# Minibinder designs against a phage tail assembly chaperone

The target is the phage tail assembly chaperone protein (TAC) from Kaistia soli.

Target sequence: MELSNLRVNLVNIEQGAWVNKIPGLGDMALKVRGFGNADYERVSSELVAALPLAARGDEKESNRIATTLLVETVLLDWSGLTADAKPVPFSKEKAFELLSDPAYRDLANGVSWAAQRVARIFDDSIEADAKN

Starting binder: MKREEFLKFLEKLEKRLEEVFEALEKGEVEPAEEVLEELEEVLEELDEEQFWNAEFFILRLEAIIDDPGDYVSYIFYKLFIKNEIERLKSQ

A model of the two together, with the target as the first chain:
């Protein structure tokens, strides 16, 4: 076991970095903070504390919690997204719209995948992953 | 692993997650540990994309075993696997 394989990038987790080659997203790249960042921990605690025990396991509530966390604490930006051949600019409002819509579940999964992956990226450029 | 084989593996895993979560609520970790062992056993058969999926599942499951009250990790595990199954079916 190489020591470097045990390491996570704490700066990327807290501040975010660009991630590419995301399954299901083609040429898109996402700028994301990692799971377990300080805002993620705070907001997740608040959301769970406010959730009645009877609502646990409810799919609608689970989707709402996941969407809130991804939009508010994880997703910072995107590139390579178009509608009718025109770029769709990033905004938190647009992100919430898309991630709340089951038609765009591939984007939601891509954000989650990127949030876990970003902790293992050790160059500050998106191209570091592409060279491997 | 062939795509159809991986899809069937994920579908089996999705069904087991409900049983795993119920066991963890009772303080029983063995079902979660069995799933973790199965994931670790198949890692060498997986292509790169499948490997990253399996790693996501392993990390989320370990978080749940270490803190069964971590309901949010369960939410992401469940949603991720459901969405990935649907993505693979649509290809």
């Amino acid at each position: 076991m190489e020591l470097s394989n045990l390491r996570v990038n704490l700066v990327n987790i807290e501040q975010g970095a660009w991630v590419n080659k995301i399954p299901g997203l083609g040429d898109m790249a996402l700028k994301v903070r990692g799971f377990g960042n300080a805002d993620y921990e705070r907001v997740s605690s608040e959301l769970v504390a406010a959730l009645p025990l009877a609502a646990r396991g409810d799919e609608k509530e689970s989707n709402r919690i996941a969407t809130t966390l991804l939009v508010e604490t994880v997703l910072l930006d995107w590139s390579g997204l178009t509608a009718d051949a025109k770029p769709v600019p990033f905004s938190k409002e647009k992100a919430f719209e898309l991630l709340s819509d089951p038609a765009y579940r591939d984007l939601a999964n891509g954000v989650s995948w990127a949030a876990q992956r970003v902790a293992r990226i050790f160059d500050d450029s998106i191209e570091a992953d592409a060279k491997n | 692993m062939k795509r159809e084989e991986f899809l069937k593996f994920l579908e089996k895993l999705e069904k087991r997650l409900e049983e795993v979560f119920e066991a963890l609520e009772k303080g029983e970790v063995e079902p979660a540990e069995e799933v973790l062992e199965e994931l670790e056993e198949v890692l060498e058969e997986l292509d790169e994309e499948q490997f990253w999926n399996a790693e996501f599942f392993i990390l989320r499951l370990e978080a749940i075993i270490d803190d069964p009250g971590d309901y949010v990790s369960y939410i992401f595990y469940k949603l991720f696997i459901k969405n990935e199954i649907e993505r693979l079916k649509s290809q």

All structures and binding outcomes here are computed predictions, and none has been measured.

## Design 1: W52→Q

The W52→Q variant's predicted grip on the target is much tighter than before. In binder helix 3, W52 lies against target W113 and R117. Glutamine gives up R117 but keeps W113, adds a backbone hydrogen bond with it, and reaches a target loop, touching P23 and hydrogen bonding to the backbone of K21. A slimmer, polar side chain seems to fit better between this loop and the W113 helix. This design becomes the parent.

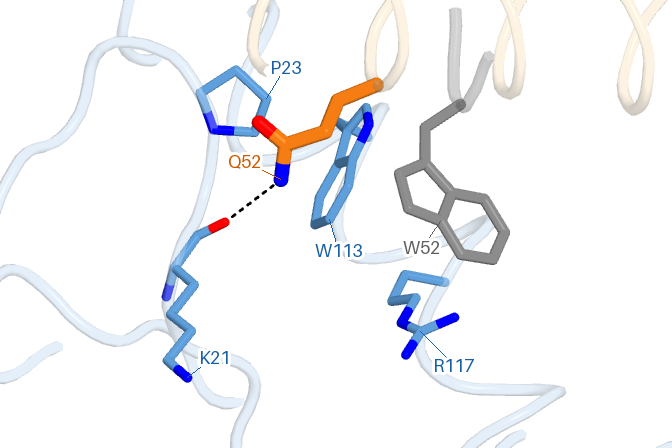
W52→Q beside target K21, P23, W113 and R117, with the old side chain gray, the new one orange and target residues blue. Throughout, dashed lines are the polar contacts of just the one model drawn; the text counts only contacts that most of the models share.

## Design 2: L79→V/E84→L

Variant L79→V/E84→L shows a gain in predicted affinity. Both positions are in binder helix 4. L79 only grazes target N63, A66 and N109, whereas the shorter valine settles against S62. Position 84 just brushes target N109 as either residue.

Elsewhere, binder F21 and E25 engage the target loop at R56 and G57, while binder R60 loses its packing against target Q116 and binder K82 its salt bridge to target E59. The binder may be seated slightly differently, though neither change can be credited alone. Both are carried into the new parent.

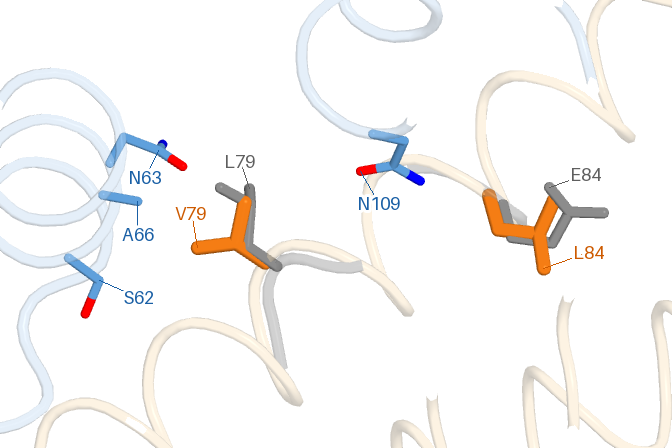
L79→V/E84→L with target S62, N63, A66 and N109.

## Design 3: Q52→W/F56→Y

With Q52→W/F56→Y, the binder is predicted to hold the target less firmly. The restored tryptophan keeps target W113 but loses P23. Nearby in helix 3, tyrosine gains hydrogen bonds with target S112 and Q116 but loses the phenylalanine's contact with F35. Binder F21 also leaves the R56 loop. Design 1 suggests that tryptophan bears some of the cost, and tyrosine's own effect is unresolved. The parent stays.

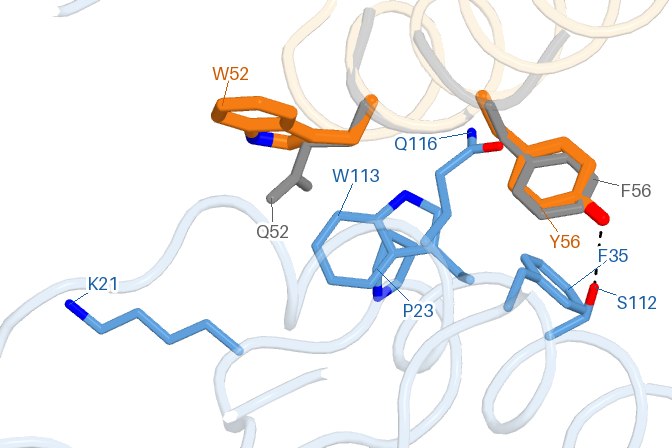
Q52→W/F56→Y with target K21, P23, F35, S112, W113 and Q116.

## Design 4: L84→T

The L84→T variant's modelled grip is looser than the parent's. Threonine forms a hydrogen bond to target N109, which leucine hardly reaches, but binder F21 loses target R56 and G57. The new bond may come with a shift in pose, or threonine may support helix 4 less well. L84 is kept.

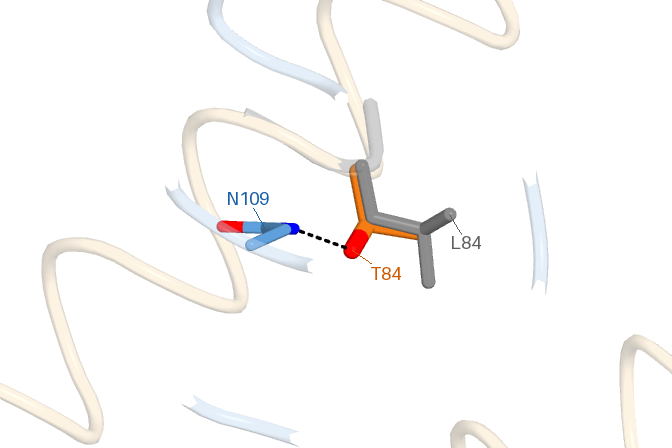
L84→T beside target N109.

## Design 5: I75→Q/N83→A

Variant I75→Q/N83→A shows a large loss in predicted affinity. The complex cannot be placed reliably, so the new contacts are unknown. In the parent's helix 4, I75 rests on target S62 and I65, and N83 lies against target R105 and N109, hydrogen bonding to the latter. Glutamine makes a greasy contact polar and alanine removes the bonding amide, so either could be responsible. Neither is kept.

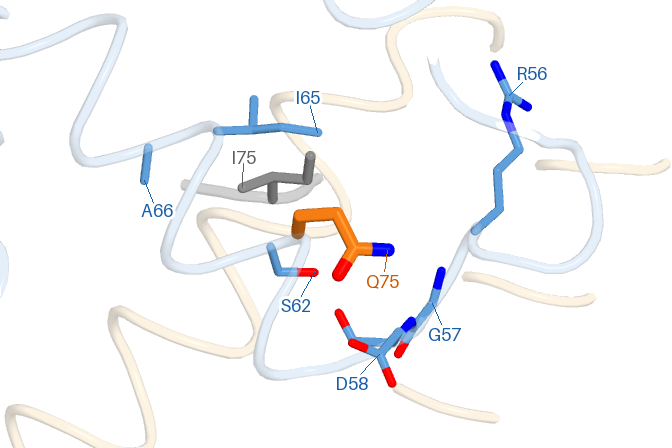
I75→Q, with the variant laid onto the parent's pose, near target R56, G57, D58, S62, I65 and A66.

## Design 6: F21→L

With F21→L, the binder is expected to hold the target about as firmly. The ring of F21, in helix 1, covers target R56 and G57. Leucine only skims them, and the salt bridge from binder E25 to R56 disappears. These helix 1 contacts therefore look dispensable, and their loss alone is unlikely to explain design 4. The parent is unchanged.

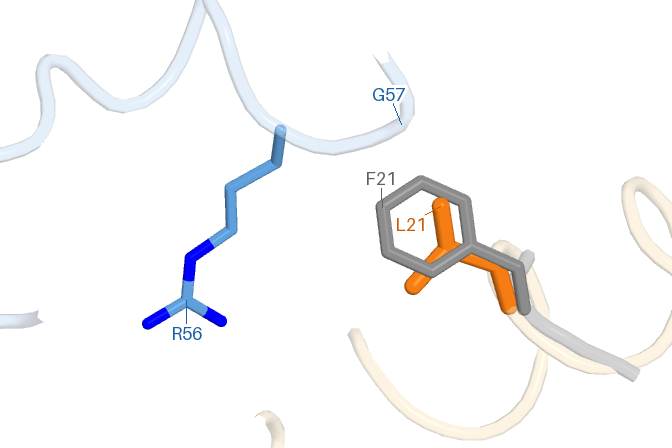
F21→L beside target R56 and G57.

## Design 7: I58→M

The I58→M variant's computed grip is looser than before. Neither side chain at this helix 3 position makes lasting contact with the target. Binder V72 loses target L69, while binder F56 gains a backbone hydrogen bond with target Q116. Flexible methionine might alter how the binder's helices pack together, but the contacts give no clear cause. I58 stays.

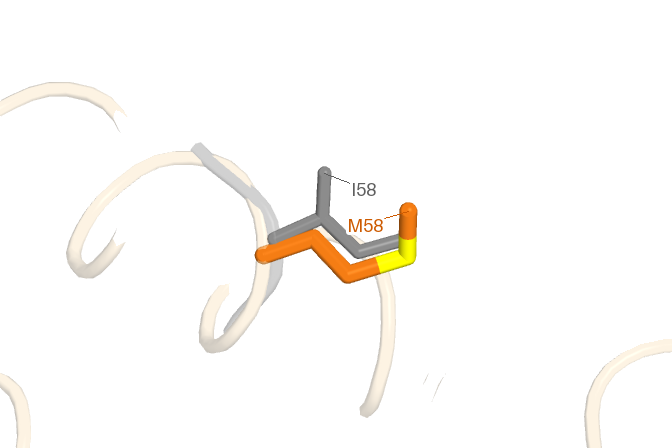
L43 aside, this close-up shows I58→M, with no target residue near enough to draw.

## Design 8: L43→A

Variant L43→A shows essentially no change in predicted affinity. This helix 2 position has no persistent target contact before or after, and the interface is undisturbed. The smaller side chain appears tolerated but offers no advantage, so the parent keeps L43.

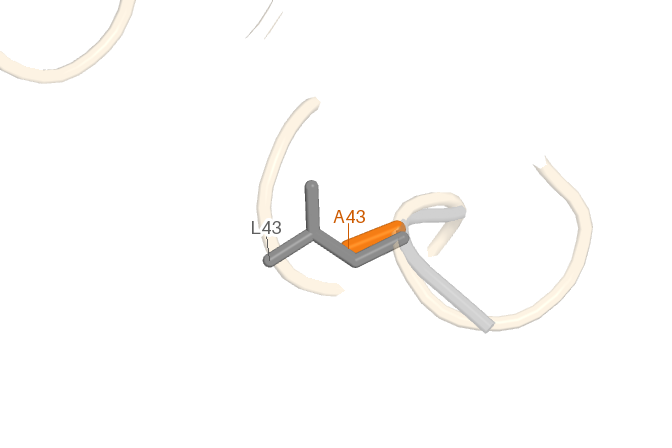
L43→A, with no target residue within drawing distance.

## Design 9: N83→T

With N83→T, the binder is predicted to hold the target far less firmly. Threonine still touches target R105 and N109 but loses the hydrogen bond to N109. Binder F56 also parts from target F35, and binder K78 from target S62, although the K82 salt bridge to target E59 returns.

Asparagine's amide probably has the reach and geometry to pair with N109, which a short, branched side chain lacks. This change alone is costly, making N83→A a plausible contributor in design 5. N83 is retained.

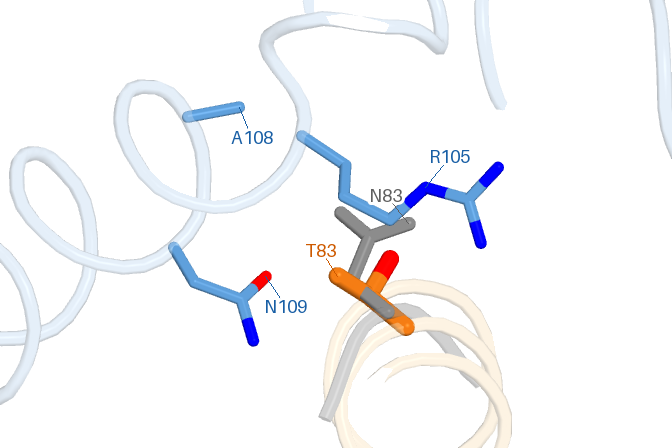
N83→T with target R105, A108 and N109.

## Design 10: V72→L/K78→G

The V72→L/K78→G variant's predicted grip is much looser than before. Leucine meets the same target residues as valine: Y40, S44 and L69. Glycine removes the hydrogen bonds from K78 to target S62 and the G57 backbone, and it tends to destabilize helices. That makes K78→G the likelier cause, but crowding by leucine is not excluded. Both changes are dropped.

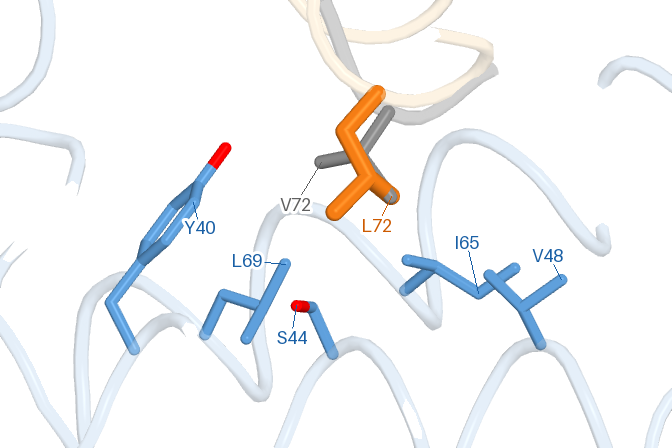
V72→L with target Y40, S44, V48, I65 and L69.

## Design 11: Y71→Q

Variant Y71→Q shows a large drop in computed affinity. In helix 4, Y71 lies along target R56 and hydrogen bonds to the backbone of G57. Glutamine makes only glancing contact with target V48 and R56, and binder V72 and K78 lose target L69 and S62, respectively. Tyrosine's broad ring and distant hydroxyl seem to secure this loop in a way glutamine cannot. The parent stands.

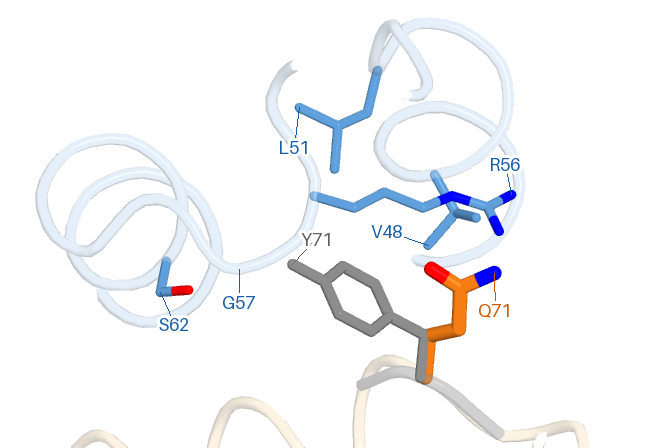
Y71→Q with target V48, L51, R56, G57 and S62.

## Design 12: F80→N

With F80→N, the modelled binder holds the target much less firmly. Position 80, in helix 4, keeps its packing and backbone hydrogen bond with target N109 and gains a hydrogen bond to S112, but it no longer reaches W113. Binder F56 and V72 also lose target F35 and L69, respectively. A polar bond appears to be a poor substitute for aromatic packing here. F80 stays.

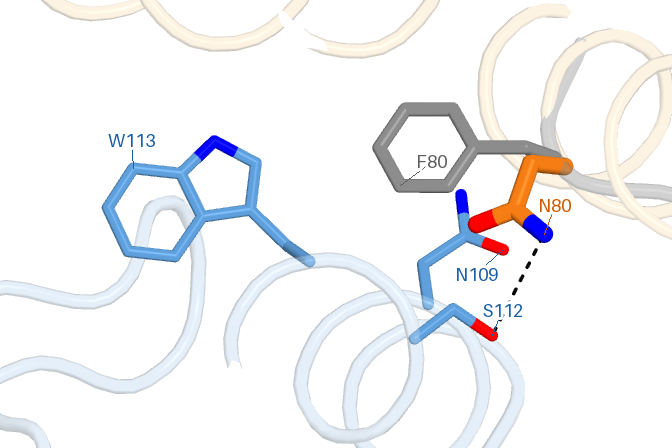
F80→N with target N109, S112 and W113.

## Design 13: F56→E/N83→Q

The F56→E/N83→Q variant's expected grip is far looser than the parent's, and no dependable pose emerges. Glutamate puts a charge where binder F56 nestles among target F35, S112, W113 and Q116. Glutamine preserves the amide of N83 but extends it by a carbon, possibly too far to pair with target N109. Their effects cannot be separated, and neither is carried forward.

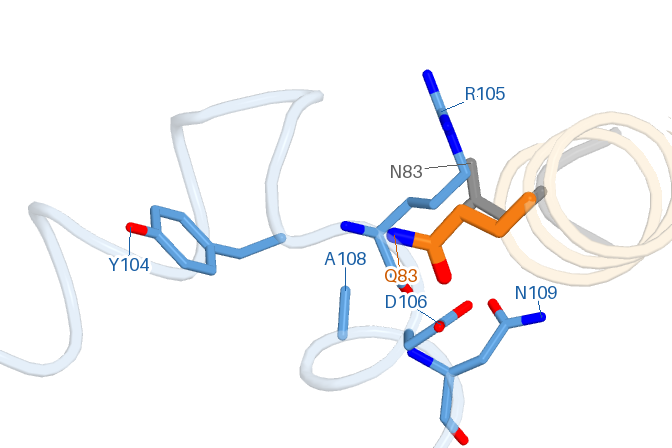
N83→Q, with the variant superimposed on the parent's pose, near target Y104, R105, D106, A108 and N109.

## Design 14: E25→I/N83→R

Variant E25→I/N83→R shows a steep loss in predicted affinity, and its placement is too uncertain to assign contacts. Isoleucine cannot form the E25 salt bridge to target R56, though design 6 loses that bridge at no evident cost. Suspicion falls more on arginine, which brings bulk and positive charge next to target R105, but the pair does not prove it. The parent remains.

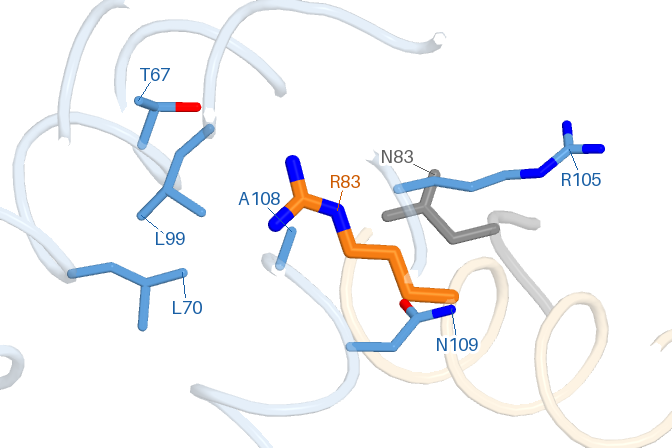
N83→R with target T67, L70, L99, R105, A108 and N109.

## Design 15: N53→L

With N53→L, the binder is predicted to hold the target about as firmly as the parent does. In helix 3, N53 sits at the fringe of target P23 and W113. Leucine makes fuller contact with P23, but this small nonpolar patch seems to add little. The change is not adopted.

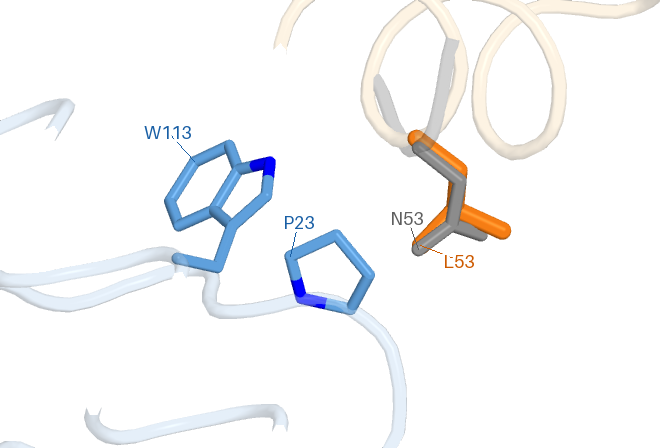
N53→L beside target P23 and W113.

## Design 16: E25→D/Y71→H

The E25→D/Y71→H variant's computed grip is much looser than before. Aspartate preserves the salt bridge to target R56. Histidine lies against R56 and hydrogen bonds to it, but lacks tyrosine's bond to the target G57 backbone, and binder K78 loses its bond to target S62. The resemblance to design 11 points toward position 71, although aspartate's weaker preference for helices could contribute. Neither change is kept.

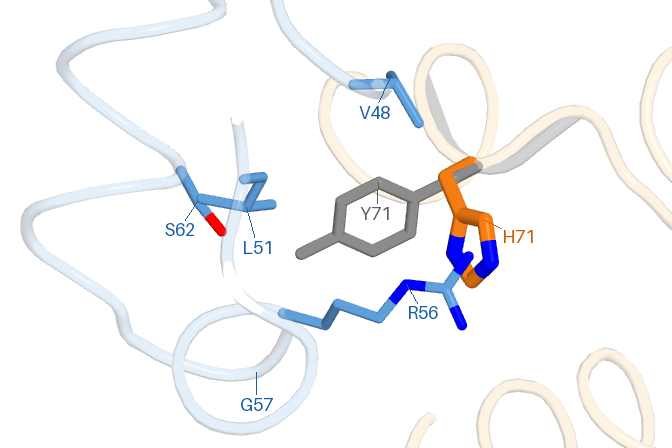
Y71→H with target V48, L51, R56, G57 and S62.

## Design 17: V79→E

Variant V79→E shows a large loss in modelled affinity. Valine sits against target S62, whereas glutamate only brushes E59, S62, N63, A66 and N109. Binder F21 and E25 also let go of the R56 loop. A partly buried negative charge near target E59 is probably unfavorable, and, like leucine earlier, the longer side chain finds no snug contact. V79 stays.

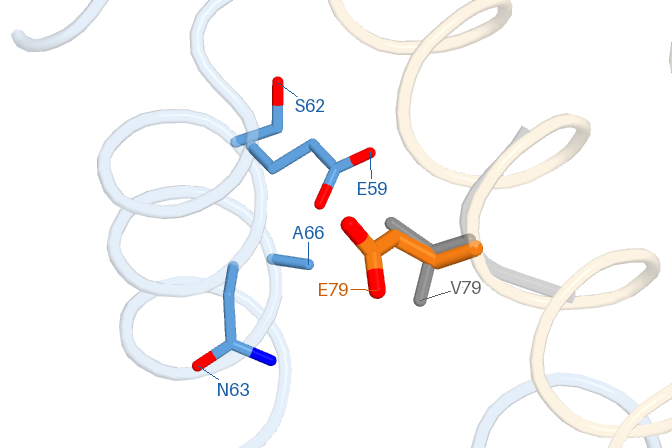
V79→E with target E59, S62, N63 and A66.

## Design 18: V72→A

With V72→A, the binder is expected to hold the target less firmly. Alanine scarcely reaches target Y40, S44 and L69, against which valine packs. Binder Y71 picks up target V48, but binder K78 loses its bond to target S62. The smaller side chain likely leaves this patch underfilled, and the parent keeps V72.

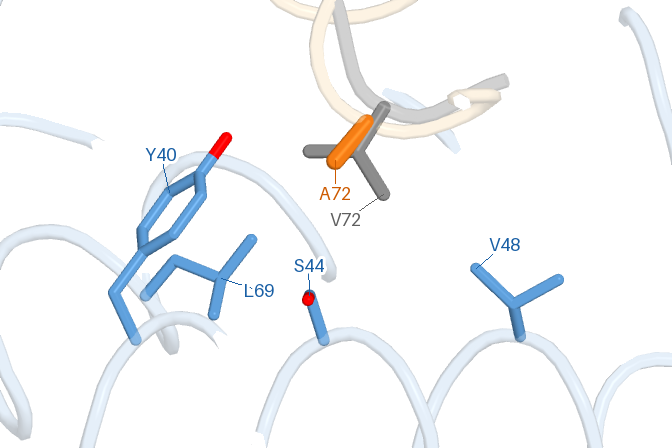
V72→A with target Y40, S44, V48 and L69.

## The final binder

The best overall is design 2, which carries W52→Q/L79→V/E84→L. Its predicted binding is far stronger than the starting binder's, and its interface is modelled with confidence.

Final sequence: MKREEFLKFLEKLEKRLEEVFEALEKGEVEPAEEVLEELEEVLEELDEEQFQNAEFFILRLEAIIDDPGDYVSYIFYKVFIKNLIERLKSQ

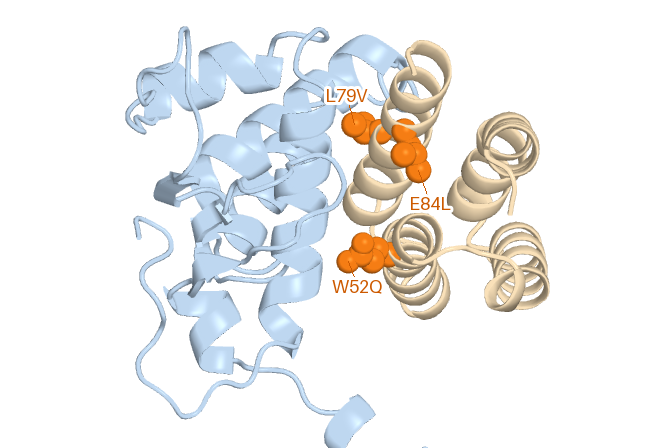
The whole final complex, with the target pale blue, the binder pale orange and side chains that differ from the start as orange spheres.

## What this target wants from a binder

The predictions favor an interface carried by binder helix 4. Single changes support tyrosine at 71 for the target's R56–G57 loop, valine over alanine at 72 for Y40 and L69, and a compact, uncharged residue at 79 for S62. They also support phenylalanine at 80 for target W113 and asparagine at 83 for target N109. Every design that replaces N83 has much weaker predicted binding, though only threonine is tried alone.

In helix 3, glutamine is favored over tryptophan at 52, between target P23 and W113. Binder F56 and I75 supply nonpolar packing and K78 supplies hydrogen bonds, but they are changed only in pairs, so their importance is less certain. Binder F76, never changed, sits among target F35, Y40, A66, L69 and L70, a site that appears suited to a large hydrophobic ring. Binder positions 21, 43 and 53 tolerate the replacements tried.

The predictions argue against a negative charge at 79 and against trading the rings at 71 and 80 for small polar groups. An added hydrogen bond need not help, as N80 and T84 show, and even a position with no steady target contact, such as I58, can affect predicted affinity.